# Editing a minibinder against a DUF4240 protein

A lone tyrosine supplies the only aromatic ring in a largely helical, acid-rich site on the DUF4240 domain-containing protein of *Kangsaoukella pontilimi*. Facing it is a 67-residue minibinder. All structures and binding outcomes described here are computed rather than measured.

Target sequence: MDDALFWHLVGTGGQTADERLDTLPDRLAAYSAAAIKTFGQMATDRVAEACREDIWALAYLLMDGCSDDAFEYFRNWLVLQGRTVFTSILADPDAFDPATLTGKPLAEGLLNAVEQAFVMRVGKDMPRLRQPKTKRLDPKEDDFAAMLPNLAGRLS

Starting binder: MSQIERYFKFLEKVVKNPKYPKFIKRSYRRLKRIEENNEFFSKFYSPKTRKKLKKLKKELKEILKKK

Predicted structure:
């Protein structure tokens, strides 16, 4: 499992994040236990990479609110967009065009789909993945529009 | 078939032959977390899906009580 294959697997199998998740366990179950674990670790690392205040501001402005759980589901959704969209948003969340949304920007169960594939493939519990350290976020809701002024202008 | 429906079918098999204690514990936590955010997820999950979730959550809890 290399970086190119990871991004191919999360970014294909459907047009939406939900469709991509729907097929992901069966697609991953074709790989070895070690490959499924590496995929899970890569997904975990990318979701953690998106754990930033400006990405929280993006989620909040798009959804008119964002709980801790919704923020995690938003970051799963970002990974499921594929490499190009994921990297572009992390580089400049203020440039996001809300008109490109075709549904909810939330995806529950990305890492659960990996665990399901592992159990199906191996017939044993999946070992614990390494949890990257993330900053504790304390976002100030009043600041979000100022953090992402171009996005806020498009939404108004 | 949605991911959550596919997951529920697999989980039904797991609860009948509970050989995966970590998967069961993580599954219970997942379903509990989804239910606790019902206001958000009521827009995304049908009443039928939510009813199945509550049933499976109960079954998982009973397995976890038995150690």
């Amino acid at each position: 499992m290399d970086d190119a294959l990871f991004w191919h697997l999360v970014g294909t199998g459907g047009q939406t994040a939900d469709e991509r998740l729907d097929t992901l366990p069966d697609r991953l179950a074709a790989y070895s236990a070690a490959a499924i674990k590496t995929f899970g670790q890569m997904a975990t690392d990318r979701v953690a990479e998106a754990c930033r205040e400006d990405i929280w501001a993006l989620a909040y402005l798009l959804m008119d609110g964002c709980s801790d759980d919704a923020f995690e589901y938003f970051r799963n959704w970002l990974v499921l967009q594929g490499r190009t969209v994921f990297t572009s948003i992390l580089a400049d969340p203020d440039a996001f065009d809300p008109a490109t949304l075709t549904g909810k920007p939330l995806a529950e169960g990305l890492l659960n789909a990996v665990e399901q594939a592992f159990v199906m493939r191996v017939g044993k519990d999946m070992p614990r993945l390494r949890q990257p350290k993330t900053k504790r976020l304390d976002p100030k809701e009043d600041d979000f529009a100022a953090m992402l002024p171009n996005l806020a202008g498009r939404l108004s | 078939m949605s991911q959550i429906e596919r997951y529920f079918k697999f989980l039904e098999k797991v609860v009948k032959n509970p050989k995966y204690p970590k998967f069961i514990k993580r599954s219970y936590r997942r379903l509990k977390r989804i239910e606790e955010n019902n206001e958000f997820f009521s827009k995304f999950y049908s009443p039928k899906t939510r009813k199945k979730l509550k049933k499976l959550k109960k079954e998982l809890k009973e397995i976890l009580k038995k150690k």

Each variant is made from the best design so far, called the incumbent, and compared with it.

## F44K

What happens when Phe44, in the binder's third helix, becomes lysine?

Predicted affinity rises, and this variant becomes the incumbent. The ring lies against target Lys104 and Leu106, whereas the lysine forms a salt bridge with target Asp18. A charge pair appears to be worth more here than the packing it replaces.

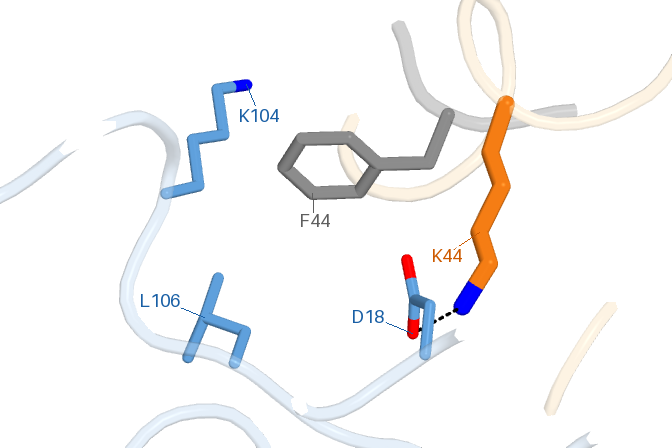
F44K beside target Asp18, Lys104 and Leu106, with the old side chain gray, the new one orange and target residues blue. Only one of the repeated predictions is pictured each time, with dashes for its possible hydrogen bonds; some don't hold up in repeat predictions, and the text doesn't count them.

## R30Y

How does tyrosine fare in place of Arg30, in the binder's second helix?

The variant ranks lower. Tyrosine keeps the packing against target Glu108 and Asn112 and adds Gly109, but loses the salt bridge to Glu108. A neutral ring probably suits this acidic neighbor less well.

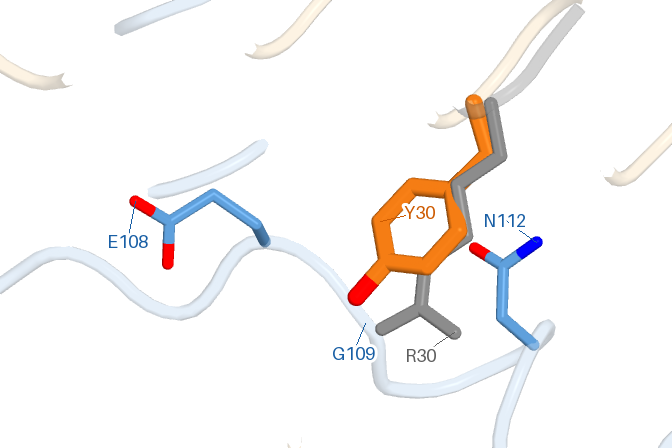
R30Y with target Glu108, Gly109 and Asn112.

## Y20N

What follows when the binder's loop residue Tyr20 becomes asparagine?

Predicted affinity falls sharply. Tyrosine rests on target Val119, Gly123 and Lys124, and without it no reliable binding mode emerges. Asparagine is likely too small and polar to cover that surface.

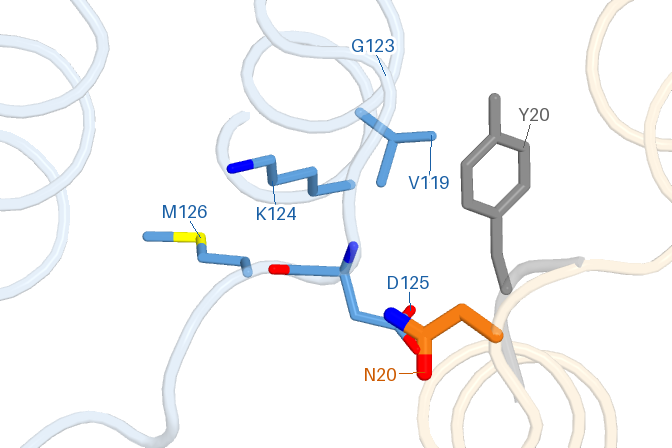
Y20N overlaid on the earlier pose, near target Val119, Gly123 and Lys124.

## P21E/F23V

How does the second helix respond to glutamate at 21 and valine at 23?

The variant underperforms badly in silico and cannot be placed with confidence. Binder Pro21 only grazes target Asp125, while Phe23 packs against target Glu115, Gln116 and Val119. Losing the ring could be costly, as could adding an acid near Asp125.

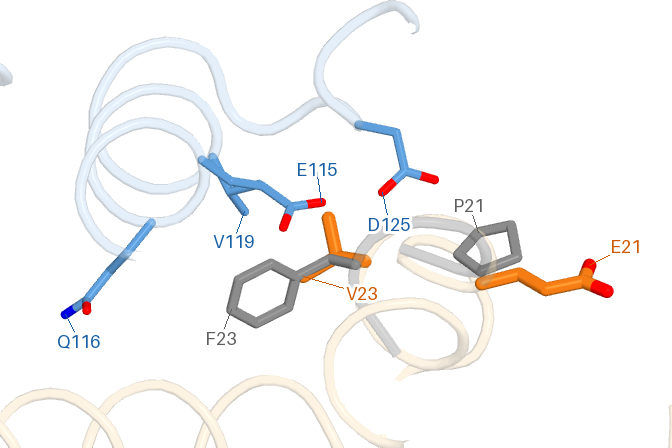
P21E/F23V overlaid on the earlier pose, with target Glu115, Gln116, Val119 and Asp125.

## S2K/F10M

What comes of lysine at binder position 2 and methionine at 10?

The pair ranks far lower. Ser2 brushes target Asp22, and lysine finds no lasting partner. In the first helix, Phe10 covers target Val119 and Met120, whereas methionine touches target Gln116 and Met120. Leaving Val119 may matter, though neither edit is isolated.

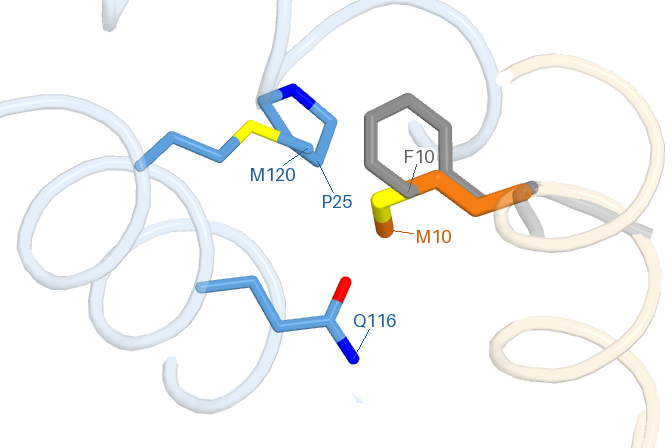
F10M with target Pro25, Gln116 and Met120, the old binder overlaid on the new pose.

## K22I/R33L

What if binder Lys22 becomes isoleucine and Arg33 becomes leucine?

Predicted affinity drops steeply, leaving no dependable pose. Lys22 lies against target Asp125, with a backbone hydrogen bond. Arg33 forms salt bridges with target Asp69 and Glu72 and a hydrogen bond with target Tyr73. Removing two positive charges beside these acids plausibly explains the result.

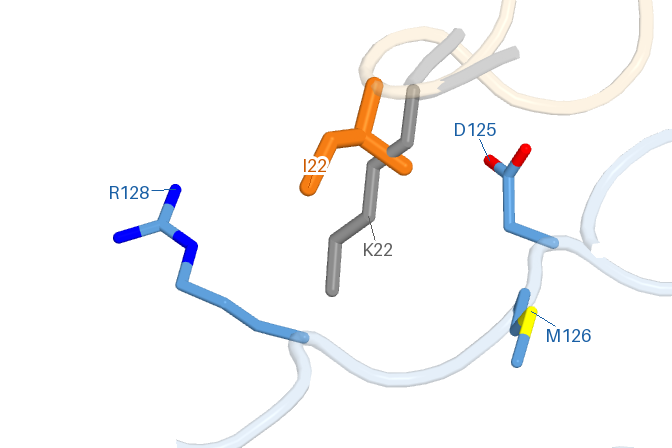
K22I overlaid on the earlier pose, near target Asp125, Met126 and Arg128.

## F23L/F41Y

Where does a binder with leucine at 23 and tyrosine at 41 rank?

It ranks far below the incumbent. Leucine retains Phe23's contacts with target Glu115, Val119 and Asp125 but loses Gln116. Phe41 sits against target Tyr73 and Glu108, while tyrosine holds no steady contact. The added hydroxyl may fit poorly, but either edit could be responsible.

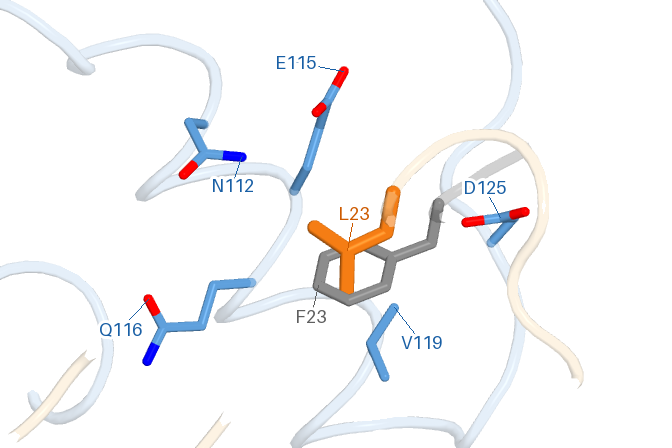
F23L with target Asn112, Glu115, Gln116, Val119 and Asp125.

## R33K/F41I

What do lysine at binder position 33 and isoleucine at 41 do together?

Predicted affinity is essentially unchanged, and the incumbent stays. Lysine preserves the salt bridges to target Asp69 and Glu72, though it gives up arginine's contact with target Tyr73. Isoleucine, like phenylalanine, reaches target Tyr73 and Glu108. Conserving both charge and packing seems sufficient here.

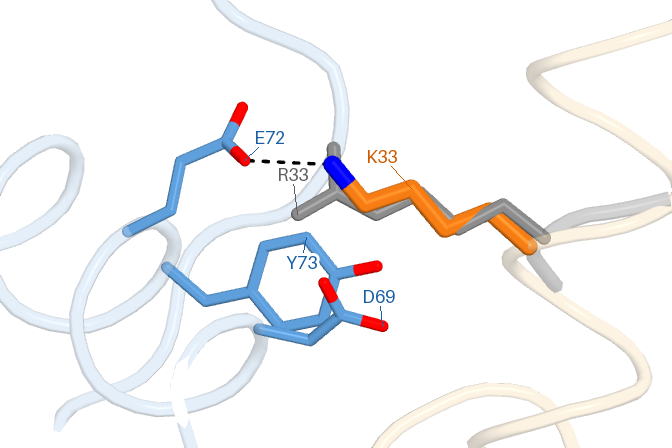
R33K with target Asp69, Glu72 and Tyr73.

## F10N

What is the effect of asparagine in place of binder Phe10?

The variant ranks much lower, and its placement is uncertain. The ring's partners, target Val119 and Met120, are both nonpolar, so a short amide presumably offers them little.

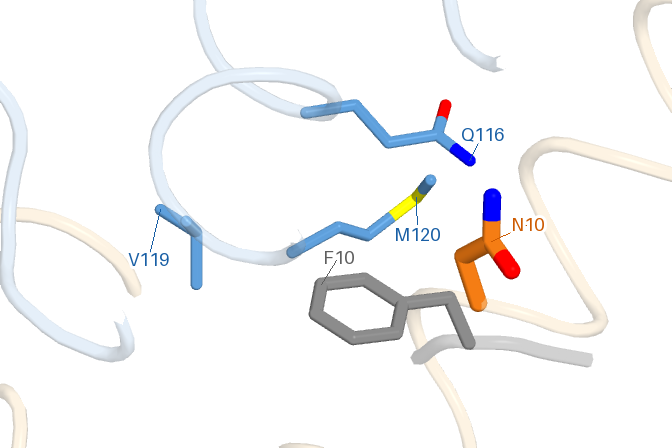
F10N overlaid on the earlier pose, with target Gln116, Val119 and Met120.

## Y7N/F40Y

How does the binder fare with asparagine at 7 and tyrosine at 40?

It underperforms heavily in silico, with no trustworthy pose. In the incumbent, Tyr7 leans on target Gln116, and Phe40 on target Tyr73 and Leu106. Both edits make a packing residue more polar, and their effects cannot be separated.

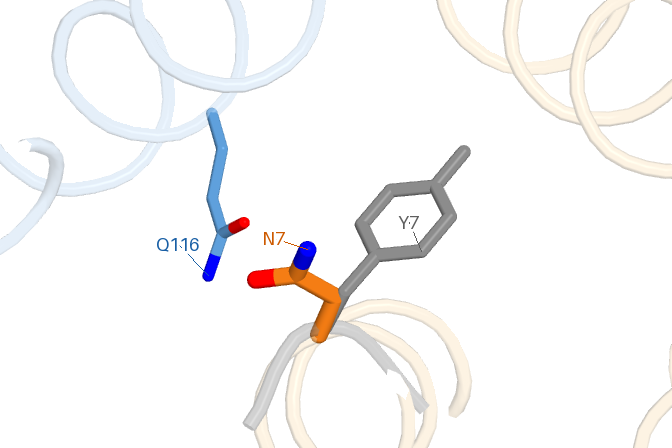
Y7N overlaid on the earlier pose, beside target Gln116.

## Q3E/F40A

What if binder Gln3 becomes glutamate and Phe40 becomes alanine?

Predicted affinity falls a long way, and no clear pose remains. Gln3 touches target Leu21, Asp22 and Pro25 and hydrogen-bonds to target Gln116. Glutamate might be repelled by Asp22, while alanine is probably too short to replace the ring against target Tyr73 and Leu106.

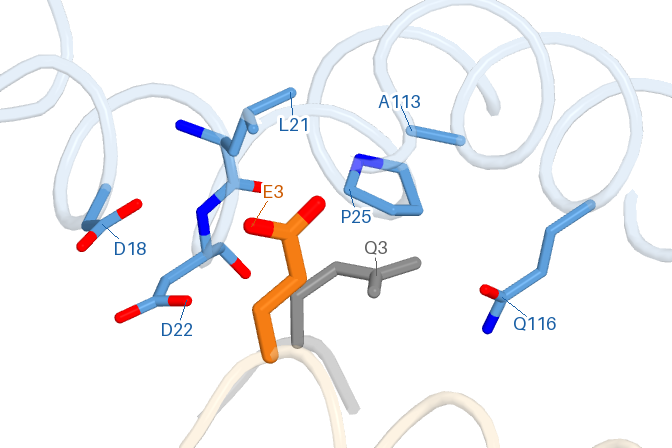
Q3E overlaid on the earlier pose, near target Leu21, Asp22, Pro25 and Gln116.

## F10L/P21I

How do leucine at binder position 10 and isoleucine at 21 perform?

Together they rank far lower, without a reliable placement. Leucine is hydrophobic but may not span target Val119 and Met120 as the ring does. Pro21 hardly meets the target, yet replacing it could alter the start of the second helix.

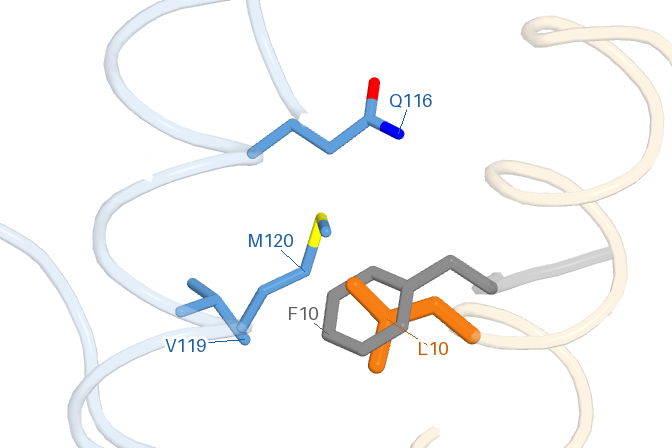
F10L with target Gln116, Val119 and Met120.

## R30M

What does methionine do in place of binder Arg30?

Predicted affinity plunges, and the pose becomes uncertain. Methionine is long but cannot form arginine's salt bridge with target Glu108. Taken with the milder loss for tyrosine, this suggests that the surface around target Glu108 and Asn112 prefers a hydrogen-bond donor, ideally a charged one.

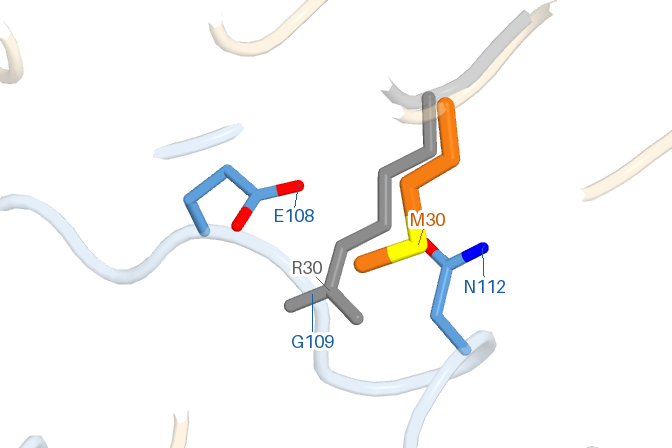
R30M overlaid on the earlier pose, with target Glu108, Gly109 and Asn112.

## Q3K/R26Y

What results from lysine at binder position 3 and tyrosine at 26?

The variant ranks much lower and has no convincing pose. Tyrosine cannot reproduce Arg26's salt bridge with target Glu115, and lysine may disturb Gln3's fit against target Asp22 and Gln116. Either could account for the loss.

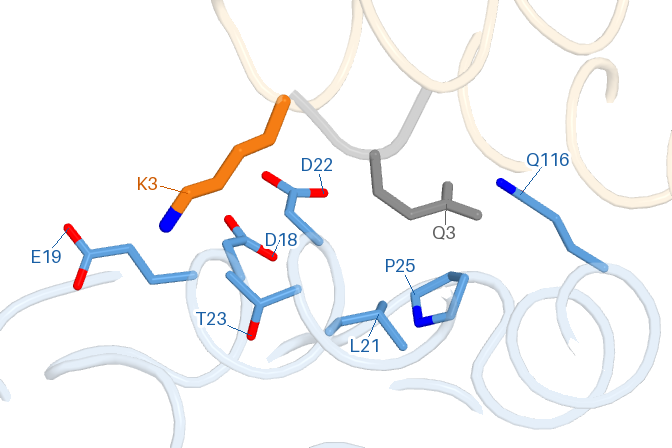
Q3K near target Asp18, Leu21, Asp22 and Gln116.

## Y7F/K16E

What happens in the binder's first helix when Tyr7 becomes phenylalanine and Lys16 becomes glutamate?

The variant outperforms the incumbent in silico and replaces it, carrying F44K along. The ring at 7 moves from target Gln116 to Asn112. Binder Glu5, Arg6 and Phe7 gain backbone hydrogen bonds to target Asp22, while binder Gln3 leaves that residue for target Asp18.

Aspartate suits the exposed backbone amides at the start of a helix, so this arrangement may explain the gain. Position 16 makes no steady contact before or after, but an indirect contribution remains possible.

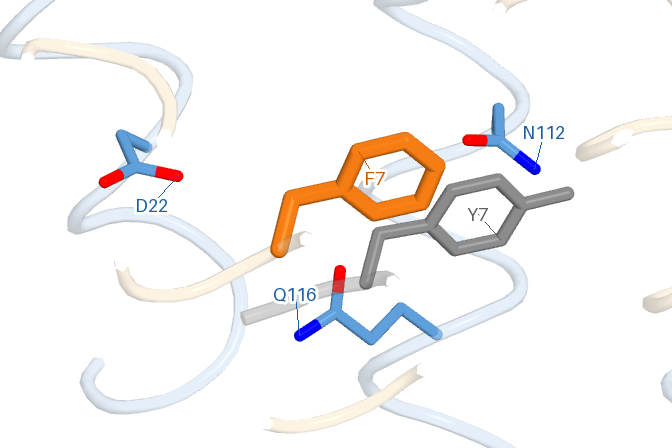
Y7F with target Asp22, Asn112 and Gln116.

## Y20N/R30Y

How does the new incumbent respond to asparagine at 20 and tyrosine at 30?

Predicted affinity falls greatly, and the binder sits differently. Asn20 merely skims target Asp125, abandoning target Val119, Gly123 and Lys124. Arg30's hydrogen bonds to target Asn112 and the Glu108 backbone give way to tyrosine packing against target Gln116. This agrees with each edit's earlier result alone.

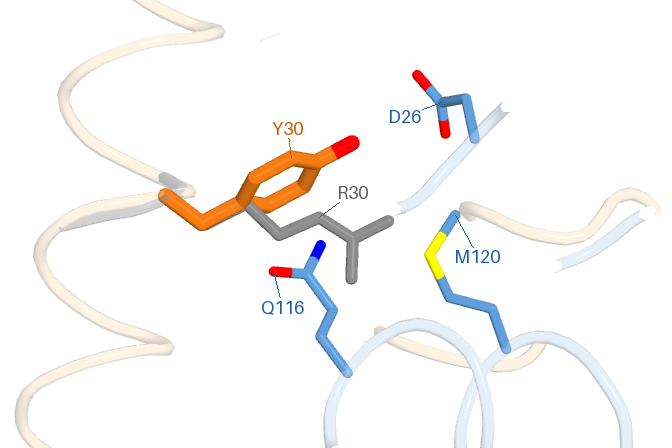
R30Y with target Asp26, Gln116 and Met120, the old binder overlaid on the new pose.

## F41L

Where does leucine at binder position 41 leave the design?

It ranks far lower. Phe41 touches target Tyr73, Leu106 and Glu108, but leucine reaches only Leu106. Binder Lys44 also loses its salt bridge, and Glu5 and Phe7 their backbone bonds to target Asp22. Since isoleucine is tolerated alongside R33K in the previous incumbent, shape may matter more than aromaticity.

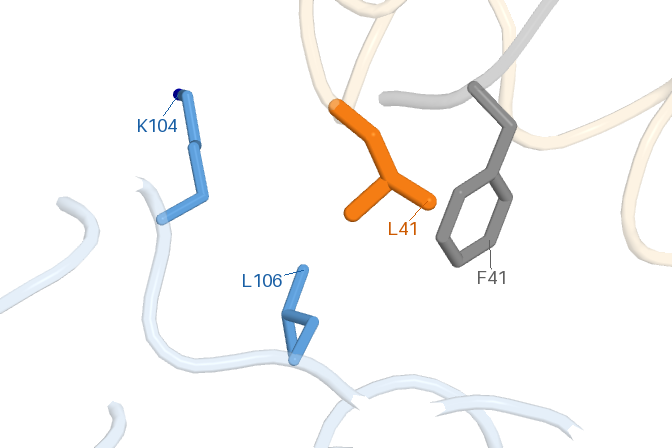
F41L with target Lys104 and Leu106, the old binder overlaid on the new pose.

## Y20N/R33K

What comes of asparagine at binder position 20 with lysine at 33?

The pair underperforms severely in silico, with no dependable pose. Arg33 here bridges target Asp69, Glu72 and Glu108, a network lysine may only partly keep. Losing Tyr20's packing around target Val119 is the likelier cause, since Y20N alone produces a similar fall.

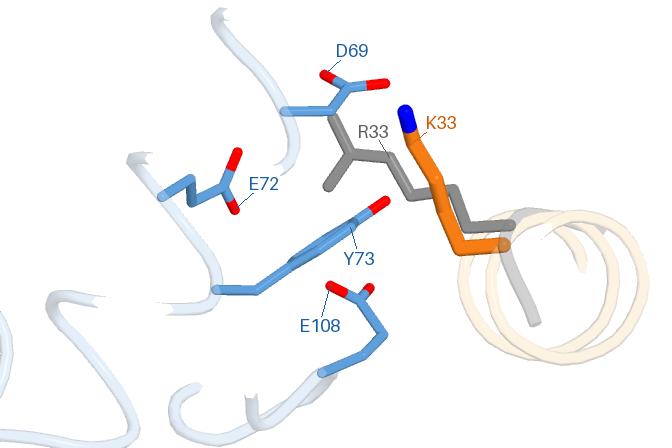
R33K overlaid on the earlier pose, with target Asp69, Glu72, Tyr73 and Glu108.

## What the target wants

The best design is Y7F/K16E/F44K, which ranks far above the start and has a confidently predicted interface.

Final binder: MSQIERFFKFLEKVVENPKYPKFIKRSYRRLKRIEENNEFFSKKYSPKTRKKLKKLKKELKEILKKK

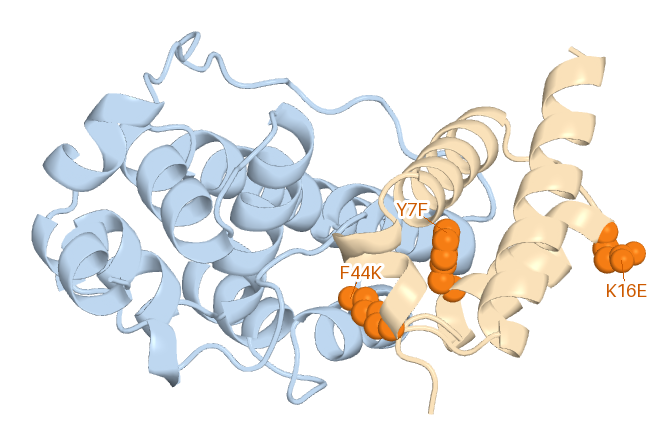
The final complex, with the target pale blue, the binder pale orange and the Y7F/K16E/F44K side chains as orange spheres.

The predictions favor aromatic rings at binder positions 10 and 20, and probably 23, gathered around target Val119. At binder position 41 they favor a hydrophobic side chain shaped to reach target Tyr73 and Glu108.

They also favor positive charges facing the target's acids: Lys44 at target Asp18, Arg30 near target Glu108, and arginine or lysine at 33 beside target Asp69 and Glu72. The evidence for position 33 comes only from paired edits, as does that for binder Arg26 at target Glu115 and for binder Phe7, with the first helix's backbone bonded to target Asp22.

The clearest things to avoid in the binder, by these predictions, are small polar residues at 10 or 20, neutral replacements for Arg30, and leucine at 41.